# Side-chain swaps in a minibinder against a TerB family protein

The target is a TerB family tellurite resistance protein from Cytophagales, or possibly one domain of it.

Target sequence: MEDNIKNHLKALIQLSIIDRDFGQPEKSYVYTIGKANRVPEKEIDVLVGEVLNTKENSEVNFQGLLSEERFDYLYDVIQLMKIDGEVFLTEIRYCEDVAEKLGYDKKVVKKMSSRIYGDPSITGNREALMKEANKYLNK

Starting minibinder sequence: NMSDAERRRKLKELAREMRELVKKILQAKESELEELANELERALEEFIALAKGTKFWDKFNPIIAIVSPLIYYVRKRLRAQ

Predicted starting complex, target first:
Amino acid sequence: MEDNIKNHLKALIQLSIIDRDFGQPEKSYVYTIGKANRVPEKEIDVLVGEVLNTKENSEVNFQGLLSEERFDYLYDVIQLMKIDGEVFLTEIRYCEDVAEKLGYDKKVVKKMSSRIYGDPSITGNREALMKEANKYLNK
Amino acid sequence: NMSDAERRRKLKELAREMRELVKKILQAKESELEELANELERALEEFIALAKGTKFWDKFNPIIAIVSPLIYYVRKRLRAQ
């Protein structure tokens, strides 16, 4: 079936281009996360090309996620959304869609948004953030 | 009593160091990752200590935004061993 990390990268790329061009901060973020998770650069290039060539956002889906994986992906999309300091409603809506696909109630995005920053030096204790987010997991 | 010019020089030097450590980590063997991640974290902490509360703090450095998730995912991988 589809690879969860590749679907995560696809979601990050889609978020990056919602209201702007695929810029250097977002590009660097996506490639770093992909490479840190052992995705070869050529495969990331393919995913970028697929997203940039589509006329609409394709749906991303996940299967068999562990709890930590759900939170890691939620964290990454919220941090990317805030990376340049301005957040648009369309980006919030997209993050809410991703959160639901990760198994959370979409309200988790607004709850966590004030505590996860684009500048990671400001973001609070990650373990505490995961515990708070887990309150929003759907059963 | 550090001058702005001296502070900028040190911050540029730290940013260069962090970029090199990122490259090393992305190419490193599993046995090298823990030490490299520790070095990268120390460089990040020093950068923050020099930049926070100064006019340089408001300049968001793209490399800083990349460094934290890299450290996180590397350490996550090491914990799973």
């Amino acid at each position: 079936m589809e690879d969860n990390i590749k679907n995560h990268l696809k979601a990050l790329i889609q978020l990056s281009i919602i209201d702007r061009d695929f810029g250097q901060p977002e590009k660097s973020y996506v490639y770093t996360i992909g490479k840190a998770n052992r995705v070869p650069e050529k495969e990331i290039d393919v995913l970028v090309g697929e997203v940039l060539n589509t006329k609409e956002n394709s749906e991303v889906n996940f299967q068999g996620l562990l709890s930590e994986e759900r939170f890691d992906y939620l964290y990454d999309v919220i941090q990317l959304m805030k990376i340049d300091g301005e957040v648009f409603l369309t980006e919030i809506r997209y993050c809410e869609d991703v959160a639901e696909k990760l198994g959370y109630d979409k309200k988790v995005v607004k709850k966590m948004s004030s505590r996860i920053y684009g500048d990671p030096s400001i973001t609070g204790n990650r373990e505490a953030l995961m515990k708070e987010a887990n309150k929003y997991l759907n059963k | 009593n550090m001058s702005d010019a001296e502070r900028r020089r040190k911050l540029k030097e730290l940013a260069r160091e962090m970029r090199e450590l990122v490259k090393k980590i992305l190419q490193a063997k599993e046995s090298e990752l823990e030490e490299l991640a520790n070095e990268l974290e120390r460089a990040l902490e020093e950068f923050i200590a020099l930049a926070k509360g100064t006019k340089f703090w408001d300049k968001f450095n793209p490399i800083i935004a990349i460094v934290s998730p890299l450290i996180y995912y590397v350490r996550k991988r090491l914990r799973a061993q």

All structures and binding effects described here are computed, not measured.

## 1. Lys52 to Phe and Asn61 to Tyr

With Lys52 to Phe and Asn61 to Tyr, the binder is predicted to be far tighter than the starting design, which serves as the first template. Neither original residue makes a lasting contact with the target. Phe52, in a binder loop, now rests on target Gly118 and Pro120. Tyr61, in the binder's third helix, hydrogen-bonds to target Gln79 and lies against Ile83 and Tyr117. Binder Trp57 and Asp58 also engage target Tyr117, and binder Pro62 meets target Pro25.

Both rings plausibly cover nonpolar surface that was unused, although their contributions cannot be separated. This design becomes the template.

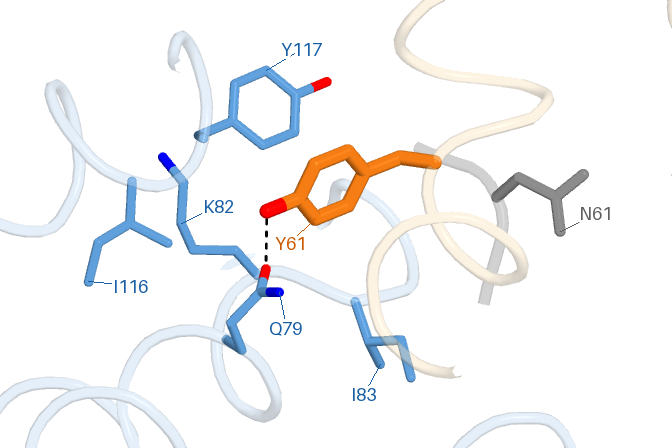
Asn61 to Tyr near target Gln79, Ile83 and Tyr117, with the old binder overlaid on the new pose, the old side chain gray, the new one orange and target residues blue. These views use one predicted model apiece and draw its polar contacts as dashes; a bond that most other predictions lack is treated as absent in the text.

## 2. Ile66 to Ala and Arg79 to Tyr

The pairing of Ile66 to Ala with Arg79 to Tyr is of interest because it greatly impairs predicted binding. In the template's third helix, Ile66 sits against target Ser28, Tyr29 and Thr32, while Arg79 forms a salt bridge with target Glu68. The variant cannot be placed reliably on the target. Alanine offers less nonpolar bulk and tyrosine lacks the positive charge, so either swap could be responsible. The template is kept.

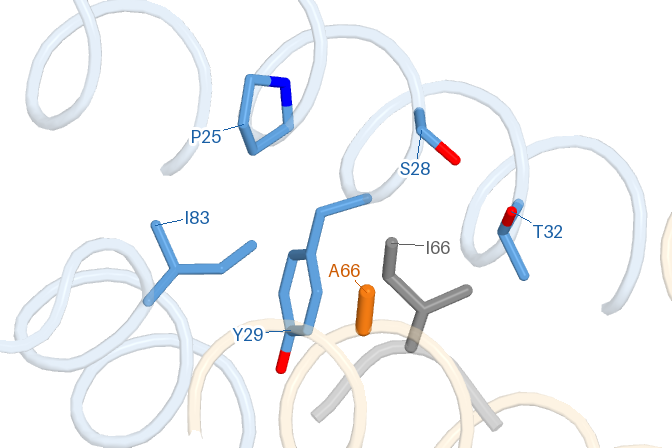
Ile66 to Ala near target Ser28, Tyr29 and Thr32.

## 3. Glu41 to Ser and Asp58 to Glu

Glu41 to Ser with Asp58 to Glu likely leaves the modelled binder neither tighter nor looser than the template. Glu41, in the second helix, only grazes target Thr123, and serine makes no consistent contact. In the third helix, the longer Glu58 gives up the aspartate's hydrogen bond to target Tyr117 and merely brushes that residue and Gly85. The bond therefore seems dispensable. Neither swap is carried forward.

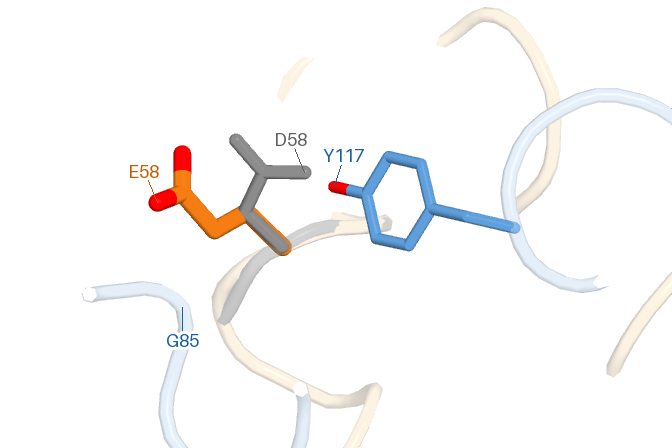
Asp58 to Glu near target Gly85 and Tyr117.

## 4. Tyr61 to Trp and Lys76 to Arg

When Tyr61 to Trp and Lys76 to Arg are set against the template, the predicted advantage lies heavily with the template, which is retained. Its Tyr61 contacts target Gln79, Ile83 and Tyr117, and its Lys76, farther along the third helix, forms a salt bridge with target Asp72. The variant has no dependable pose. These swaps preserve aromatic character and charge but enlarge both side chains, which may spoil the fit at either site.

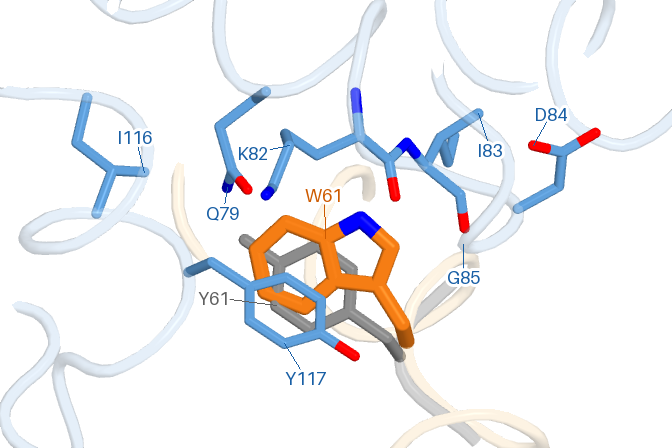
Tyr61 to Trp, overlaid on the template's pose, near target Gln79, Ile83 and Tyr117.

## 5. Tyr61 to Phe and Ile64 to Val

The variant carrying Tyr61 to Phe and Ile64 to Val looks like a step backward in predicted binding. Phe61 still lies against target Ile83 and Tyr117 and adds Lys82, but it has no hydroxyl to bond with Gln79. One turn along the helix, Ile64 skims target Ile122, and valine skims both Ile122 and Gln79. Binder Pro69 gains contact with target Tyr29, while binder Pro62 leaves target Pro25.

The decline cannot be assigned to the missing hydroxyl, since the smaller valine and the altered packing accompany it. The template stands.

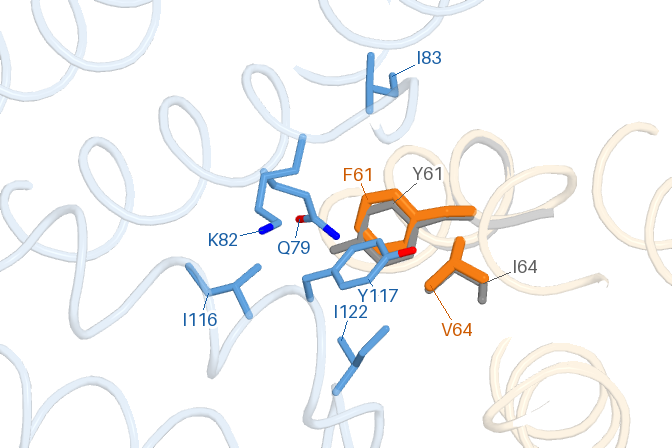
Tyr61 to Phe and Ile64 to Val near target Gln79, Lys82, Ile83, Tyr117 and Ile122.

## 6. Pro62 to Ala and Lys76 to Ser

With Pro62 to Ala and Lys76 to Ser, the binder is predicted to be far looser than the template. The Pro62 ring, in the third helix, normally nestles against target Pro25 and Ile83, and Lys76 pairs with target Asp72. No trustworthy pose emerges for the variant. Alanine supplies less surface than proline, and serine is too short and uncharged to replace the salt bridge, so both losses may count. The swaps are dropped.

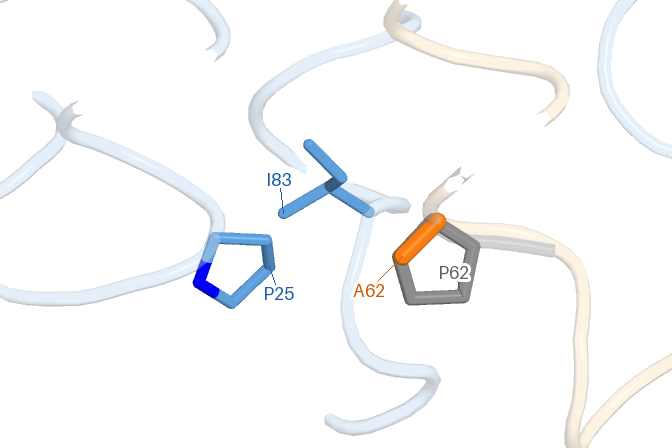
Pro62 to Ala, overlaid on the template's pose, near target Pro25 and Ile83.

## 7. Glu41 to Asp and Tyr73 to Phe

Glu41 to Asp with Tyr73 to Phe merits attention because it sharply weakens computed binding. Position 41 loses only its faint contact with target Thr123. Binder Tyr73, in the third helix, lies among target Ile33, Ala36, Asn37, Asp72 and Asp76 and hydrogen-bonds to Asp76, whereas phenylalanine keeps only Ala36 and Asp72. Binder Pro62 also loses target Pro25, and binder Arg77 loses its hydrogen bond to the backbone of target Ala36.

Because position 41 tolerates serine in design 3, the loss of the Tyr73 hydroxyl is the likelier cause. It may hold the ring in this partly polar site. The template is unchanged.

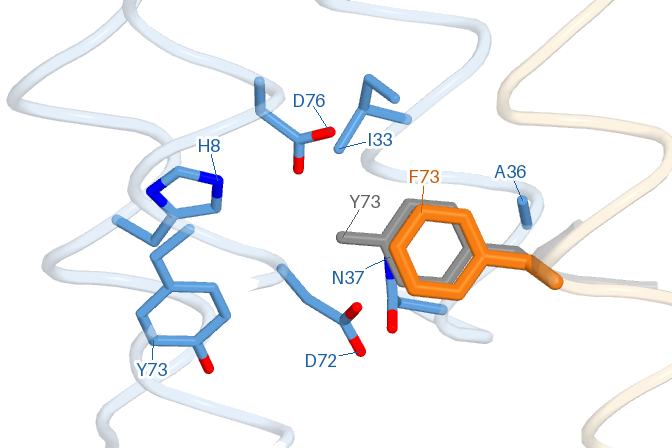
Tyr73 to Phe near target Ile33, Ala36, Asn37, Asp72 and Asp76.

## 8. Tyr61 to Glu and Lys76 to Leu

Tyr61 to Glu with Lys76 to Leu likely makes a much looser binder than the template, according to the predictions. The variant has no reliable placement. Glutamate puts a charge where the ring meets target Ile83 and Tyr117, and leucine cannot form the salt bridge to target Asp72. All three designs replacing Lys76 fare badly, which suggests that the lysine matters, although each includes another swap. The template is retained.

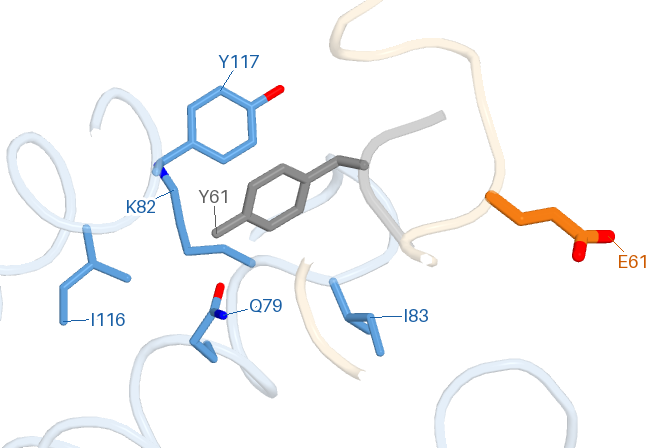
Tyr61 to Glu, overlaid on the template's pose, near target Gln79, Ile83 and Tyr117.

## 9. Phe52 to Trp and Pro69 to Ala

Comparing Phe52 to Trp and Pro69 to Ala with the template gives the predicted advantage to the variant. Trp52 rests on the same target Gly118 and Pro120 as the phenylalanine. In the third helix, Pro69 touches target Ile33, whereas alanine touches Tyr29. Binder Tyr73 loses contact with target Ala36 and Asn37.

The contacts alone do not explain the gain. The larger ring may cover its patch more fully, or alanine may steady the helix by restoring a backbone hydrogen bond that proline cannot donate. Both swaps enter the template.

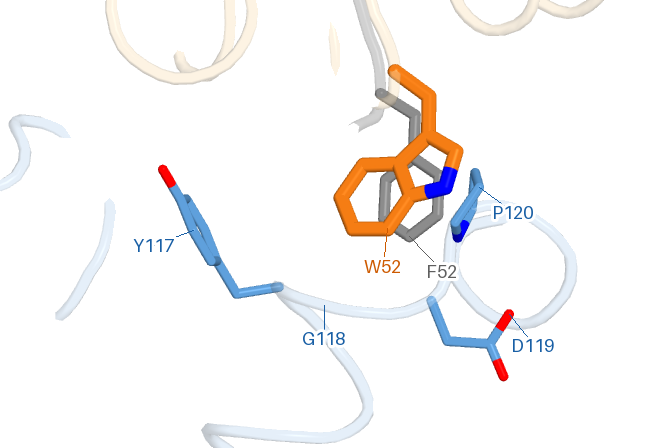
Phe52 to Trp near target Gly118 and Pro120.

## 10. Leu70 to Arg and Tyr72 to Phe

The variant with Leu70 to Arg and Tyr72 to Phe looks like a large step backward in modelled binding. In the template's third helix, Leu70 lies against target Thr32, while Tyr72 hydrogen-bonds to target Glu68 and Asp72 and leans on Arg126. The variant shifts on the target, so that Arg70 meets target Gly85 and Phe72 just brushes target Lys82. Binder Leu26 loses target Lys35, and binder Tyr61 loses target Gln79.

Either the new charge at a packing position or the missing hydroxyl could dislodge the helix. Neither swap is kept.

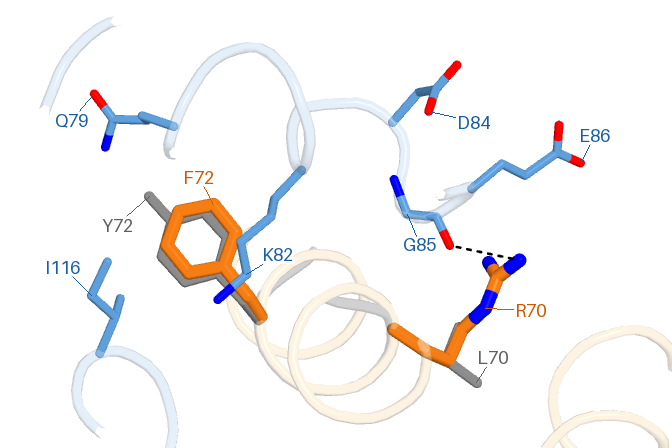
Tyr72 to Phe and Leu70 to Arg, with the old binder overlaid on the new pose, near target Lys82 and Gly85.

## 11. Leu70 to Met and Arg77 to Lys

With Leu70 to Met and Arg77 to Lys, binding is expected to be far looser than for the template, which remains in place. Leu70 normally contacts target Thr32, and Arg77, late in the third helix, lies against target Arg38 despite their like charges. The variant's pose is uncertain. Flexible methionine may fit less well than leucine, and lysine lacks the flat guanidinium group that can let arginines stack, but neither explanation is tested separately.

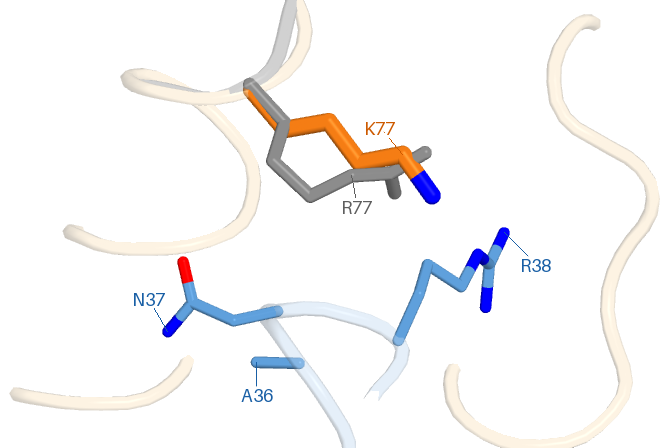
Arg77 to Lys, overlaid on the template's pose, near target Ala36, Asn37 and Arg38.

## 12. Leu33 to Val and Tyr73 to Asp

Leu33 to Val with Tyr73 to Asp is notable because it severely impairs predicted binding. Leu33, in the second helix, has only glancing contact with target Arg38, while binder Tyr73 lies against target Ile33 and hydrogen-bonds to Asp76. The variant yields no credible pose. Aspartate removes the ring and would bring negative charge toward target Asp76. Together with design 7, this suggests that the site favors both ring and hydroxyl, although Val33 may also contribute. The template is kept.

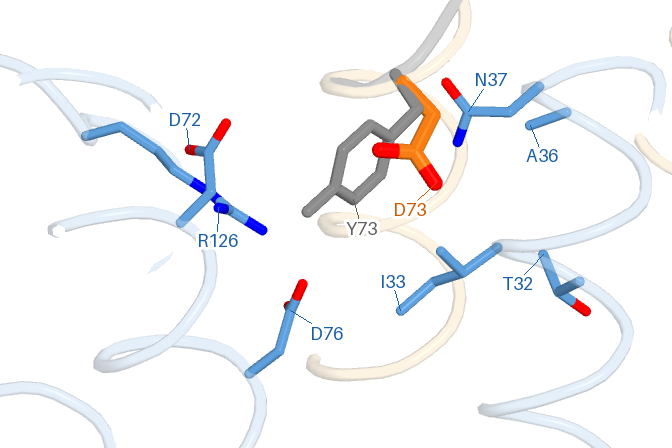
Tyr73 to Asp, overlaid on the template's pose, near target Ile33, Asp72 and Asp76.

## 13. Pro62 to Leu and Leu70 to Ile

Pro62 to Leu with Leu70 to Ile likely makes the modelled binder much looser than the template. Leu62 still meets target Pro25 and Ile83, and Ile70 still meets target Thr32. Binder Tyr61 even gains a hydrogen bond to the backbone of target Ile116, and binder Tyr73 regains target Asn37. These contacts do not account for the decline, though the other poor results at both positions hint that exact shape matters. The swaps are discarded.

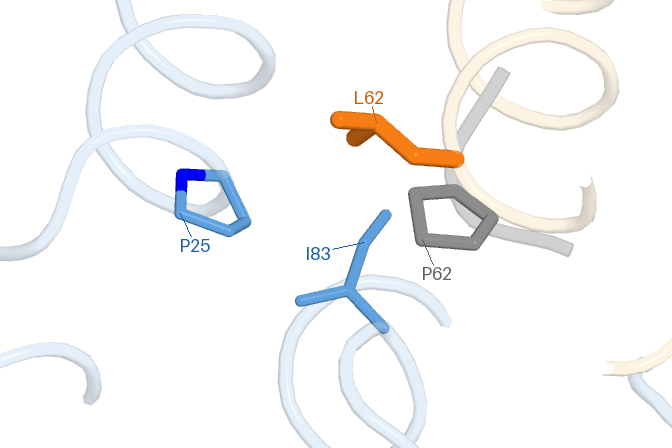
Pro62 to Leu near target Pro25 and Ile83.

## 14. Glu30 to Asp and Ser68 to Glu

Between the template and the variant with Glu30 to Asp and Ser68 to Glu, the computed advantage goes to the variant. Asp30, in the second helix, preserves the salt bridge to target Arg38. In the third helix, Ser68 scarcely reaches target Thr123, whereas glutamate lies against target Tyr75 and Thr123 and forms a salt bridge with Arg126. That added reach and complementary charge offer the likeliest explanation, although Asp30 may share the credit. This design becomes the template.

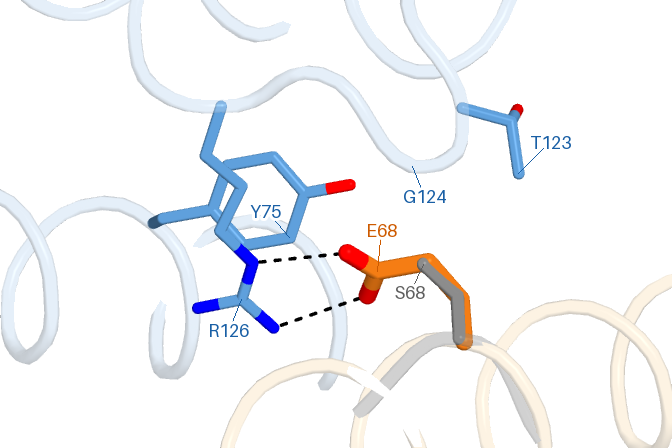
Ser68 to Glu near target Tyr75, Thr123 and Arg126.

## 15. Lys59 to Glu and Tyr61 to Phe

The variant with Lys59 to Glu and Tyr61 to Phe looks about even with the template in predicted binding. Position 59, in the third helix, makes no persistent target contact with either charge. Phe61 gives up target Gln79, keeps Tyr117 and adds Lys82 and Ile83, while binder Tyr73 picks up target Asn37. The Tyr61 hydroxyl thus seems unnecessary here, so the decline in design 5 may reflect Val64 or the earlier template. Neither swap is adopted.

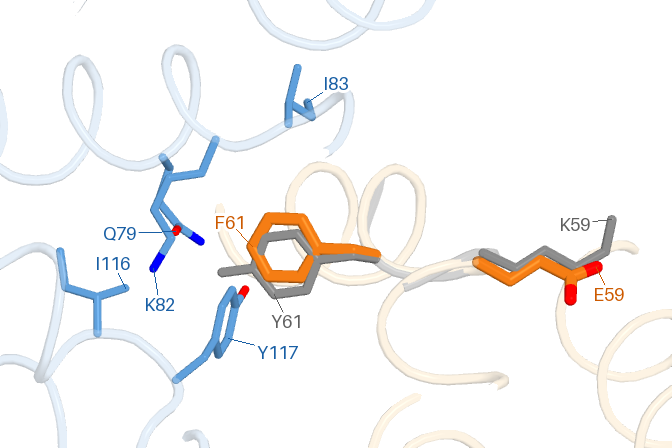
Tyr61 to Phe, from the design that also carries Lys59 to Glu, near target Gln79, Lys82, Ile83 and Tyr117.

## 16. Tyr61 to Asn and Ala65 to Gly

With Tyr61 to Asn and Ala65 to Gly, predicted binding is probably indistinguishable from that of the template. Asn61 trades the bond to target Gln79 for one to the backbone of Lys82, and touches Ile83 and Tyr117. One turn away, Ala65 sits against target Tyr29 and Ile83, whereas glycine only grazes Tyr29, Gln79 and Tyr117. Binder Asp58 loses its bond to target Tyr117. In exchange, binder Ile64 reaches target Tyr117, binder Glu68 bonds to target Gln79, and binder Tyr73 contacts target Asn37.

These new contacts may offset the smaller side chains, and a ring at position 61 appears optional in this setting. The template stays.

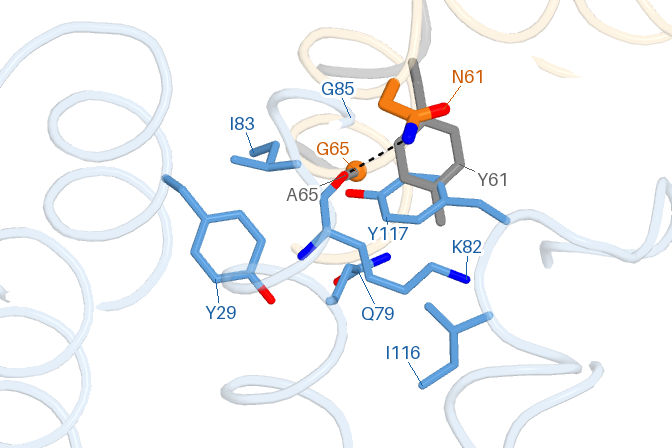
Tyr61 to Asn and Ala65 to Gly near target Tyr29, Gln79, Lys82, Ile83 and Tyr117.

## The resulting binder and what the target favors

Design 14 is the best overall, with a confidently modelled interface and far better predicted binding than the start. It carries Glu30 to Asp, Lys52 to Trp, Asn61 to Tyr, Ser68 to Glu and Pro69 to Ala.

Final sequence: NMSDAERRRKLKELAREMRELVKKILQAKDSELEELANELERALEEFIALAWGTKFWDKFYPIIAIVEALIYYVRKRLRAQ

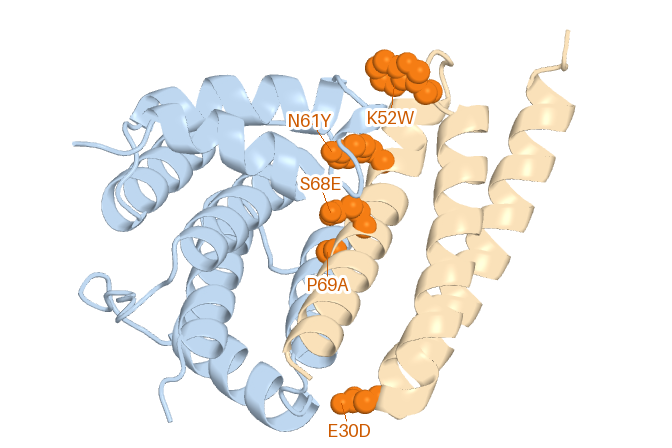
The whole final complex, with the target pale blue, the binder pale orange and side chains that differ from the start as orange spheres.

The binder's third helix carries most of the interface. Because every design combines two swaps, preferences at single positions are inferences. The predictions favor keeping binder Pro62, Ile66 and Leu70 against the target surface formed by Pro25, Ser28, Tyr29, Thr32 and Ile83, with alanine at binder position 69. They also favor tyrosines at binder positions 72 and 73, whose hydroxyls can bond to target Glu68, Asp72 and Asp76.

The favored charges are complementary: binder Lys76 and Arg79 face target Asp72 and Glu68, while binder Asp30 and Glu68 face target Arg38 and Arg126. Binder Arg77 is an exception worth retaining beside target Arg38. A large aromatic at binder position 52 suits target Gly118 and Pro120. Position 61 is more permissive, with tyrosine retained but phenylalanine and asparagine each tolerated in one pairing, and positions 41, 58 and 59 also show some latitude.

The predictions argue against removing the hydroxyls at binder positions 72 and 73, placing an acid at 73, shrinking Ile66, or replacing Pro62, Leu70 or Lys76, even with seemingly conservative side chains.